Scientist: The surface this binder covers is a run of helices on a tetratricopeptide repeat protein from Helicobacter pylori, with aromatic, polar and charged side chains along it.

The target is: AKGVQKDLKKALANFKRGCHLKDGASCVSLGYMYEAGMNVRQNEEEALNLYKKGCSLKEGSGCYNVAVMYYTGKGAPKDLDKATSYYKKGCALGFSGSCKILEVVGKKSDNLQDDAQNDTQDDTQ

The starting design, an 84-residue minibinder, is: MSEAIKEMEKLKKEIYEDAKEPIESIDNKEEVKNKIEEYIDEYAEAIVEAIKINPLSDKDIIFLIKQRHDLTNQLMFMFRVKNQ

The predicted pose of the binder on its target:
Amino acid sequence: AKGVQKDLKKALANFKRGCHLKDGASCVSLGYMYEAGMNVRQNEEEALNLYKKGCSLKEGSGCYNVAVMYYTGKGAPKDLDKATSYYKKGCALGFSGSCKILEVVGKKSDNLQDDAQNDTQDDTQ
Amino acid sequence: MSEAIKEMEKLKKEIYEDAKEPIESIDNKEEVKNKIEEYIDEYAEAIVEAIKINPLSDKDIIFLIKQRHDLTNQLMFMFRVKNQ
Repeated sequence: AKGVQKDLKKALANFKRGCHLKDGASCVSLGYMYEAGMNVRQNEEEALNLYKKGCSLKEGSGCYNVAVMYYTGKGAPKDLDKATSYYKKGCALGFSGSCKILEVVGKKSDNLQDDAQNDTQDDTQ
Repeated sequence: MSEAIKEMEKLKKEIYEDAKEPIESIDNKEEVKNKIEEYIDEYAEAIVEAIKINPLSDKDIIFLIKQRHDLTNQLMFMFRVKNQ
């Protein structure tokens, strides 16, 4: 057997089933198949949704993928605050790649007039 | 495209090729996952270093983040297909 490329149809079916059964890693793998157009029509919005599902199922690589898609504007409008939040989630779930990049992507370097306003209040009464 | 970006593209390809054999040959699932994370971390550290040494544009940084994203997913997908 030639390894991974031989069974893309089988892999698609297996990952769909696994994701339906709430296996987060399967959701992330299915998301990647949509992002890359592997045996499915490429769909970045669907990929993002599947990565979010993987993240919610505690698959740290899913959180990392969500972060990258928000950072780069793939599948959703670019949103650096969401990207940073999801990098932190991936790091906390033990996906070390999210931890190492967080220092770089978490800094906002292009704010023209940003001052230390500490905009951490996200709800108000 | 800057020299740093071209070097990073080459490094990504080298890491991908180097990782194939361990991913295919190691039977212990946790050991393979740790090995994949080592490869991904190697590339992440190279990105951090490139950004610190070179005043890269936002577009260059986004490109490198996409390269690491692609590498990470390629390696994890290989692992998951083998183990499914």

How do they meet?

Colleague: The binder's third helix stretches from target Tyr71 past Tyr64 to Phe15, while its second helix lies along target Ser96, Lys100 and Val104. All structures here are computed, and each outcome rests on a model's rating of the interface, not on measurement.

Scientist: In the first round, would R68E be expected to raise or lower binding?

Colleague: Raise it, most likely, and by a lot. In the third helix, binder Arg68 hydrogen-bonds to target Tyr64 and the Gly97 backbone and touches Ile101. Glutamate keeps only the packing against Tyr64, which gains a hydrogen bond from the binder's His69 backbone. Those contacts hardly explain the gain; perhaps a negative charge suits the neighbourhood of target Lys100. This becomes the current lead.

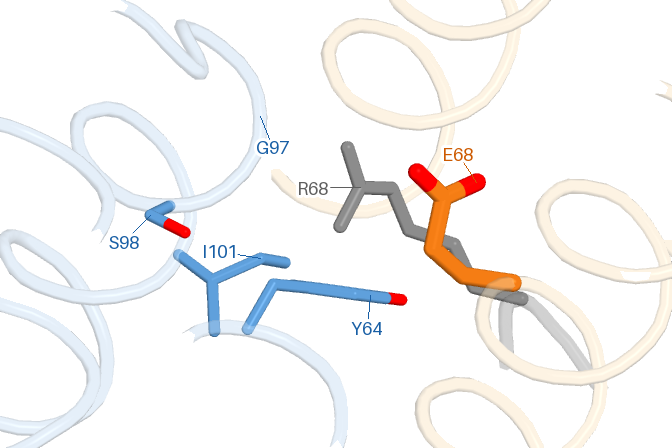
R68E near target Tyr64, Gly97 and Ile101, with the old side chain gray, the new one orange and target residues blue. Here and below, any dashes link polar atoms that lie close in one sampled model; the text follows the consensus of the predictions, so the two can differ.

Scientist: What's the binding outcome of Q74V?

Colleague: A predicted reduction, so it is dropped. Glutamine and valine both just graze target Tyr32, leaving the contacts uninformative. Valine may simply suit the third helix less well.

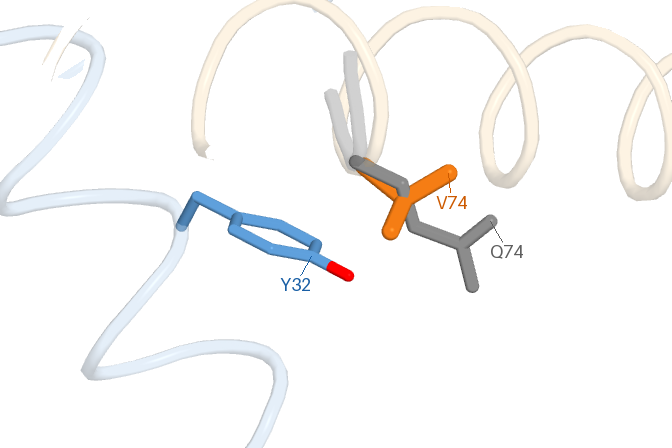
Q74V beside target Tyr32.

Scientist: Is binding lower or higher after D41A?

Colleague: Lower, in the prediction. Asp41, in the binder's second helix, hydrogen-bonds to target Ser96, whereas alanine can only rest against it. The backbone bond from binder His69 to target Tyr64 also goes. The polar contact probably matters, and Asp41 stays.

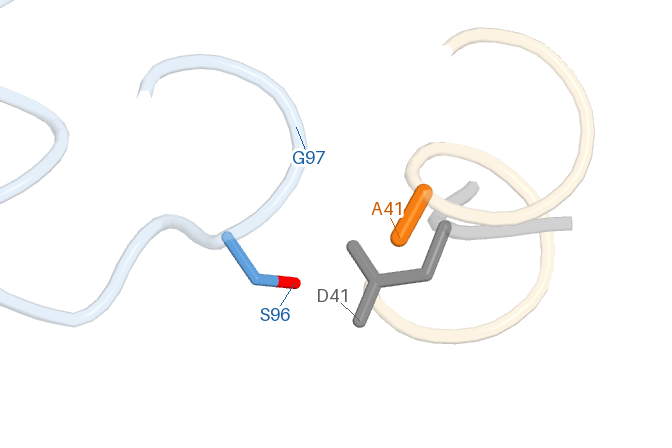
D41A beside target Ser96 and Gly97.

Scientist: Relative to the current lead, would E68V raise or lower binding?

Colleague: Lower it sharply, the model predicts. Valine still touches target Tyr64, but binder Lys66 leaves target Thr72, and binder Asp70 comes near the like charge of target Glu35. Packing alone seems insufficient here, so Glu68 remains.

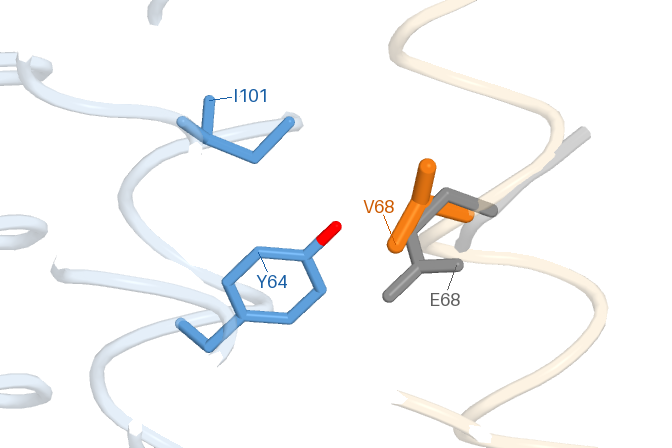
E68V near target Tyr64 and Ile101.

Scientist: What comes of I65W/E68K/R80I/V81L?

Colleague: A large predicted reduction, and the set is discarded. In the current lead, binder Ile65 lies against target Val68 and Tyr71, binder Glu68 against target Tyr64, and binder Arg80 and Val81 against target Phe15. The variant cannot be placed reliably, so its contacts are unknown and no single change takes the blame.

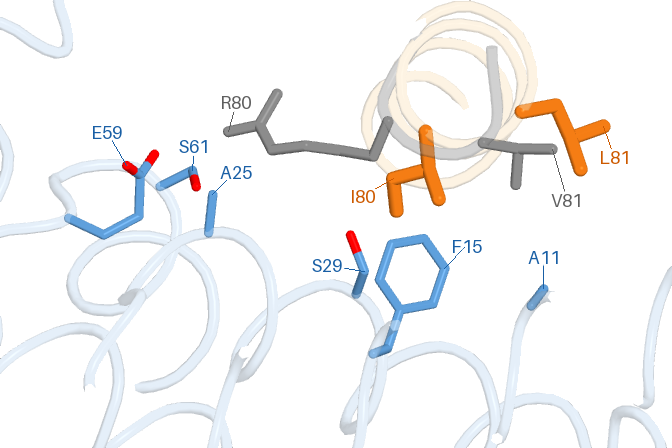
R80I and V81L laid onto the earlier pose, near target Phe15, Ala25 and Glu59.

Scientist: Is binding lower or higher after N73D?

Colleague: Much lower, as modelled. Binder Asn73, in the third helix, touches target Tyr32 and hydrogen-bonds to Asn65. Aspartate does both but brings a negative charge near target Glu35, and binder Glu68 and His69 lose their contacts with target Tyr64. Repulsion is the likely cause, and Asn73 is kept.

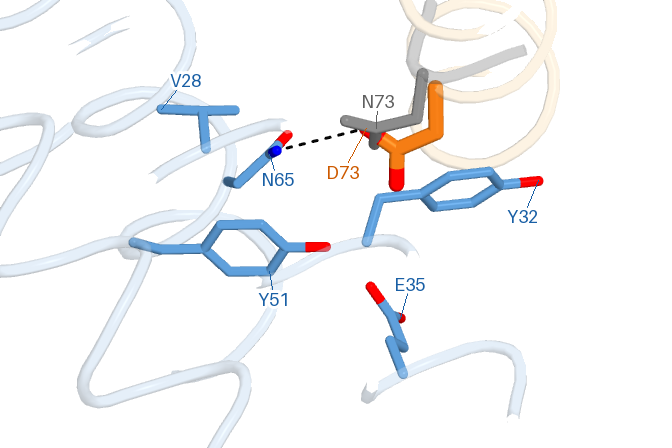
N73D among target Tyr32, Glu35 and Asn65.

Scientist: Would E45D be expected to raise or lower binding?

Colleague: Raise it, most likely. Either acid forms a salt bridge with target Lys100, but with aspartate, binder Val48 reaches target Ile101 and binder Lys52 reaches target Glu103 and Val104. The shorter side chain may let the second helix settle closer. It joins the current lead.

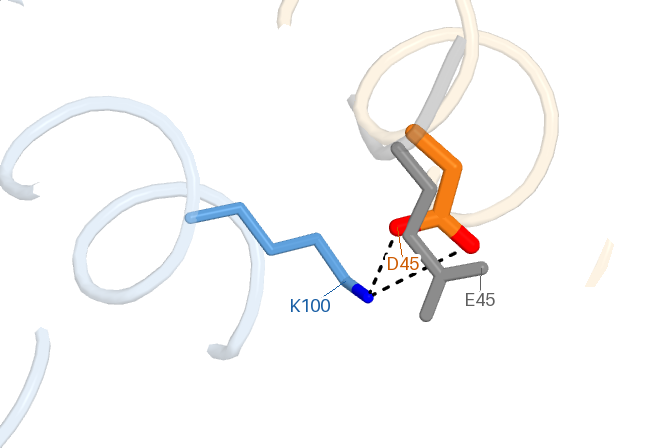
E45D beside target Lys100.

Scientist: What's the binding outcome of H69A?

Colleague: A large computed reduction. Binder His69, in the third helix, hydrogen-bonds to target Glu35 and Asn65 and leans on Val68. With alanine the binder adopts a different pose, putting that residue by target Phe15, Ala25, Ser26 and Ser29. The loss may therefore reflect the whole rearrangement. His69 stays.

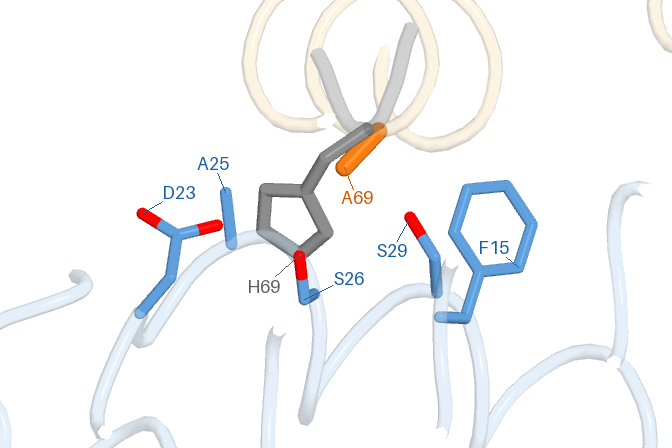
H69A near target Phe15, Ala25 and Ser29, with the old binder laid onto the new pose.

Scientist: Is binding lower or higher after R80I?

Colleague: Far lower, by prediction. Near the end of the third helix, binder Arg80 lies on target Phe15 and Ala25 and forms a salt bridge with Glu59. Isoleucine retains only Phe15. Binder Val48 and Lys52 also lose their contacts, though Ile47 picks up target Ile101. Arginine's reach and charge both seem useful, and it is retained.

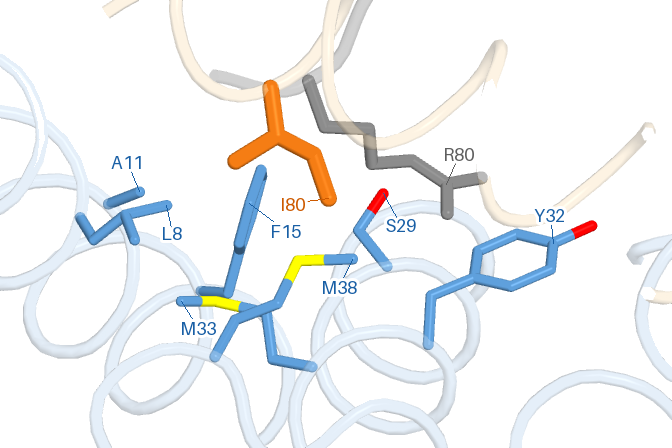
R80I near target Phe15, Tyr32 and Met33, with the old binder laid onto the new pose.

Scientist: Would R80F raise or lower it?

Colleague: Lower it greatly, the model suggests. Phenylalanine nestles among target Phe15, Ser29, Tyr32, Met33 and Met38, but the salt bridge is gone and the second helix's contacts shift much as before. Extra hydrophobic contact apparently cannot replace what arginine supplies, so the current lead stands.

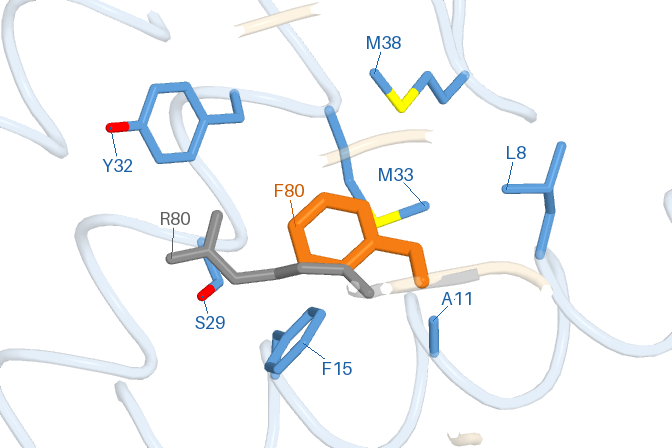
R80F near target Phe15, Met33 and Met38, with the old binder laid onto the new pose.

Scientist: What does A44M do to binding?

Colleague: No meaningful shift is predicted. In the second helix, binder Ala44 touches target Lys100, and methionine adds Tyr64, Gly97 and Ile101. Meanwhile binder Asp41, Lys52 and Glu68 each give up some packing, which may cancel the gain. The change is not adopted.

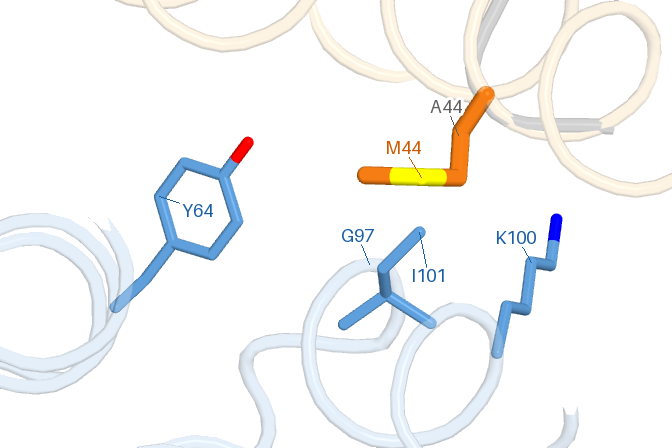
A44M among target Tyr64, Gly97, Lys100 and Ile101.

Scientist: Is binding lower or higher after M8L/A44T/I62T/N83F?

Colleague: Higher, as computed. Binder Thr44 adds target Ile101 to its Lys100 contact, and binder Asp41 trades packing against that lysine for a salt bridge. In the third helix, binder Thr62 keeps target Thr72 but loses Tyr71. Binder Lys52 also stops packing against target Glu103. Binder positions 8 and 83 make no lasting target contact before or after. The credit cannot be divided, and all four changes enter the current lead.

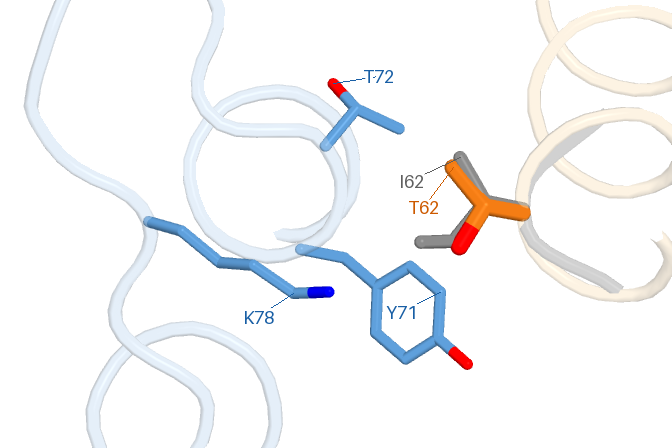
I62T near target Tyr71, Thr72 and Lys78.

Scientist: Would T62E be expected to raise or lower binding?

Colleague: Neither; it would likely leave binding unchanged. Glutamate exchanges threonine's contact with target Thr72 for one with Tyr71 and a salt bridge to Lys78. That lysine sits in a loop, where pairing charges may be worth little. Thr62 stays.

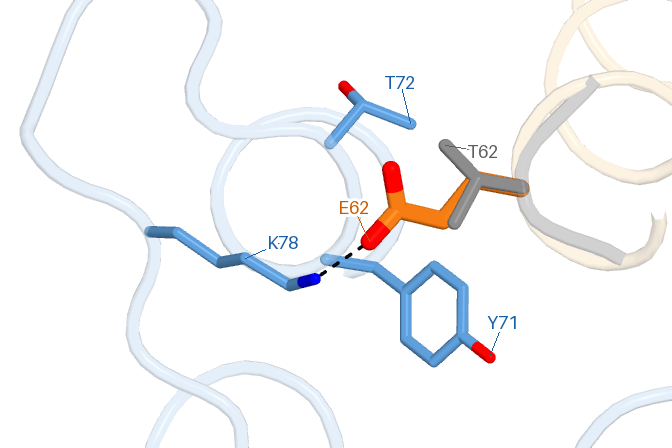
T62E near target Tyr71, Thr72 and Lys78.

Scientist: What's the outcome of D41E/T44S/E68D/R80L?

Colleague: A reduction in predicted binding. Binder Glu41 keeps the bond to target Ser96 without the Lys100 salt bridge, and binder Ser44 only skims the surface. Binder Asp68 still hydrogen-bonds to target Tyr64, as Glu68 now does, but loses the packing there and on Ile101. Binder Leu80 holds target Phe15 and Ala25 while giving up the bonds to Glu59 and Ser61. Any of these could contribute, and none is kept.

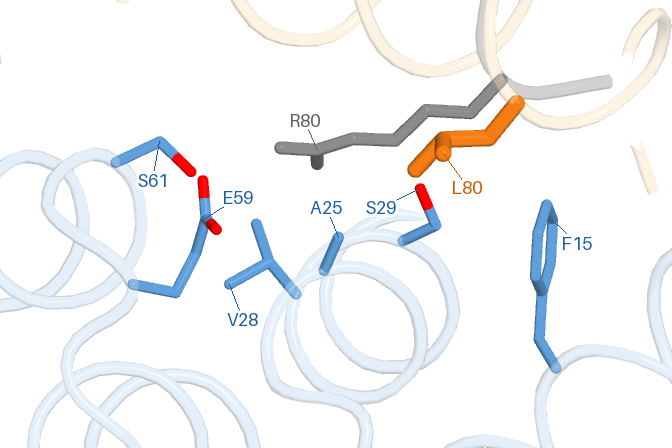
R80L near target Phe15, Ala25, Glu59 and Ser61.

Scientist: Is binding lower or higher after N73S?

Colleague: Neither; it is predicted to be essentially the same. Serine still touches target Tyr32 but drops the hydrogen bond to Asn65, and binder His69 and Met76 lose packing. That bond looks dispensable, which supports charge as the trouble with aspartate. The current lead keeps Asn73.

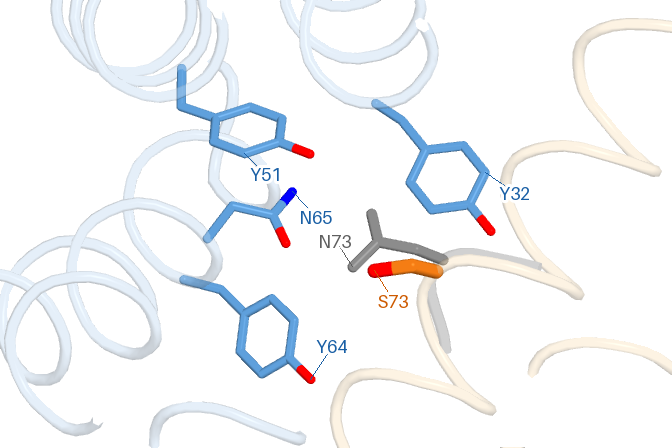
N73S near target Tyr32 and Asn65.

Scientist: Would V48L/K52L/H69F/R80D raise or lower binding?

Colleague: Lower it, according to the model. Binder Leu48 loses target Ile101, and binder Leu52 loses both target Val104 and the salt bridge that lysine now makes with Glu103. Binder Phe69 packs like histidine without its hydrogen bonds. Binder Asp80 bonds to target Ser29 in place of Glu59 and Ser61. Losing polar pairings may be the cost, but the changes are not separable, and the set is dropped.

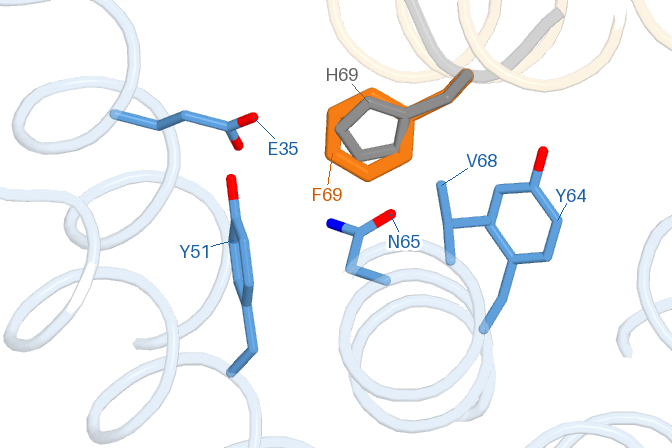
H69F among target Glu35, Asn65 and Val68.

Scientist: What's the binding outcome of K52L/I65W/E68R/R80K?

Colleague: A large predicted reduction, so the current lead holds. No trustworthy arrangement emerges, leaving no new contacts to read. Binder Ile65 currently fits among target Val68, Tyr71, Ile101 and Val105, where tryptophan might be too bulky. Both rounds with I65W also put a positive charge at binder position 68, however, so bulk is only one suspect.

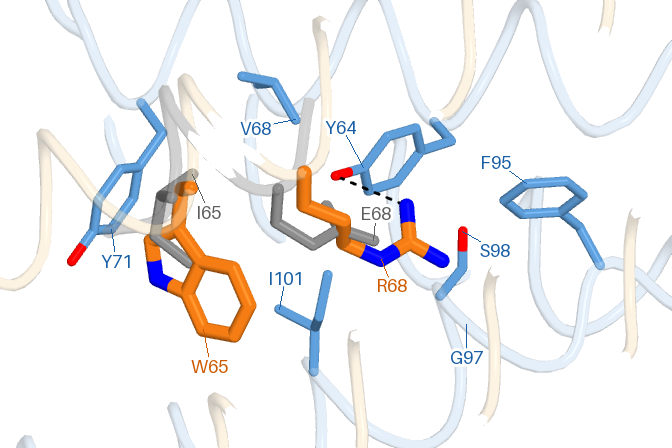
I65W and E68R near target Tyr64, Val68, Tyr71 and Ile101.

Scientist: On this current lead, is binding lower or higher after H69A?

Colleague: Neither; the prediction is essentially the same. Alanine loses the hydrogen bonds to target Glu35 and Asn65 but stays in the same area, against Tyr64 and Val68. The four changes adopted since its earlier round may help hold the pose without histidine. It is not carried forward.

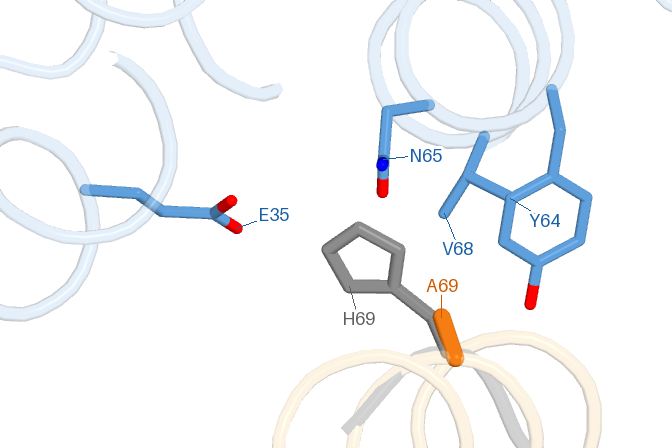
H69A among target Glu35, Tyr64, Asn65 and Val68.

Scientist: Would P22I/Y39K/K66A/H69A be expected to raise or lower binding?

Colleague: Neither, most likely. Binder positions 22 and 39, in the first and second helices, have no persistent target contact either way. Binder Ala66 only brushes target Thr72, where lysine packs, and binder Ala69 again rests on target Tyr64 and Val68. Binder Ile65 loses that valine. These losses appear tolerable, but the current lead is unchanged.

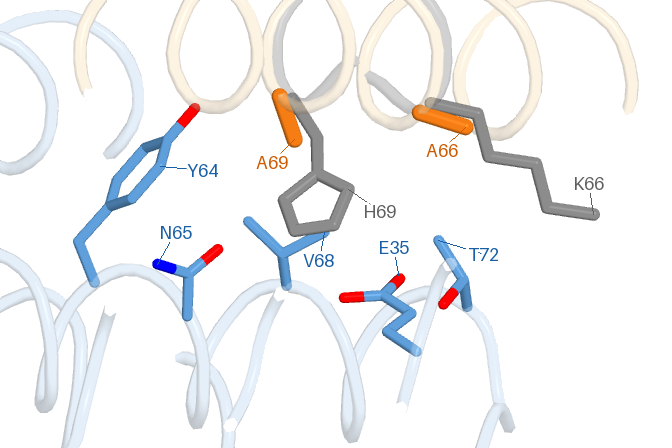
H69A and K66A near target Tyr64, Val68 and Thr72.

Scientist: Which design comes out best overall?

Colleague: The one carrying M8L/A44T/E45D/I62T/R68E/N83F. It is predicted to bind far better than the start, with a confidently modelled interface.

Its sequence is: MSEAIKELEKLKKEIYEDAKEPIESIDNKEEVKNKIEEYIDEYTDAIVEAIKINPLSDKDITFLIKQEHDLTNQLMFMFRVKFQ

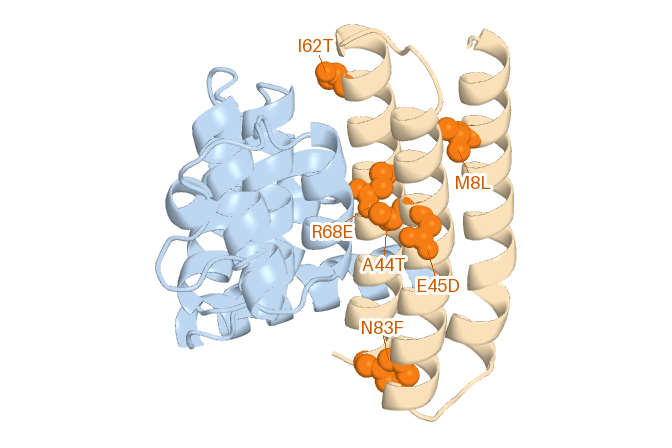
The final complex, with the target pale blue, the binder pale orange and side chains that differ from the start as orange spheres.

Scientist: So what does this target want from a binder?

Colleague: The predictions favor acids around target Lys100, with binder Asp41 and Asp45 pairing with it and Asp41 also bonding to target Ser96. At binder position 68, against target Tyr64, they strongly prefer glutamate to arginine or valine. At position 80 they favor arginine, which both lies on target Phe15 and reaches Glu59.

Hydrophobic side chains fill out the modelled interface: binder Val48, Ile51 and Ile65 cover the patch around target Ile101 and Val104, and binder Phe77 and Val81 the one around target Phe15, though none is tested alone. Binder position 62 accepts threonine or glutamate, and position 73 does well with neutral asparagine or serine. Histidine is the safer choice at binder position 69, since alanine is tolerated only in the later design.

The predictions argue against an acid at binder position 73 beside target Glu35, a hydrophobic replacement for Arg80, valine at 74 and, less certainly, tryptophan at 65 combined with a positive charge at 68.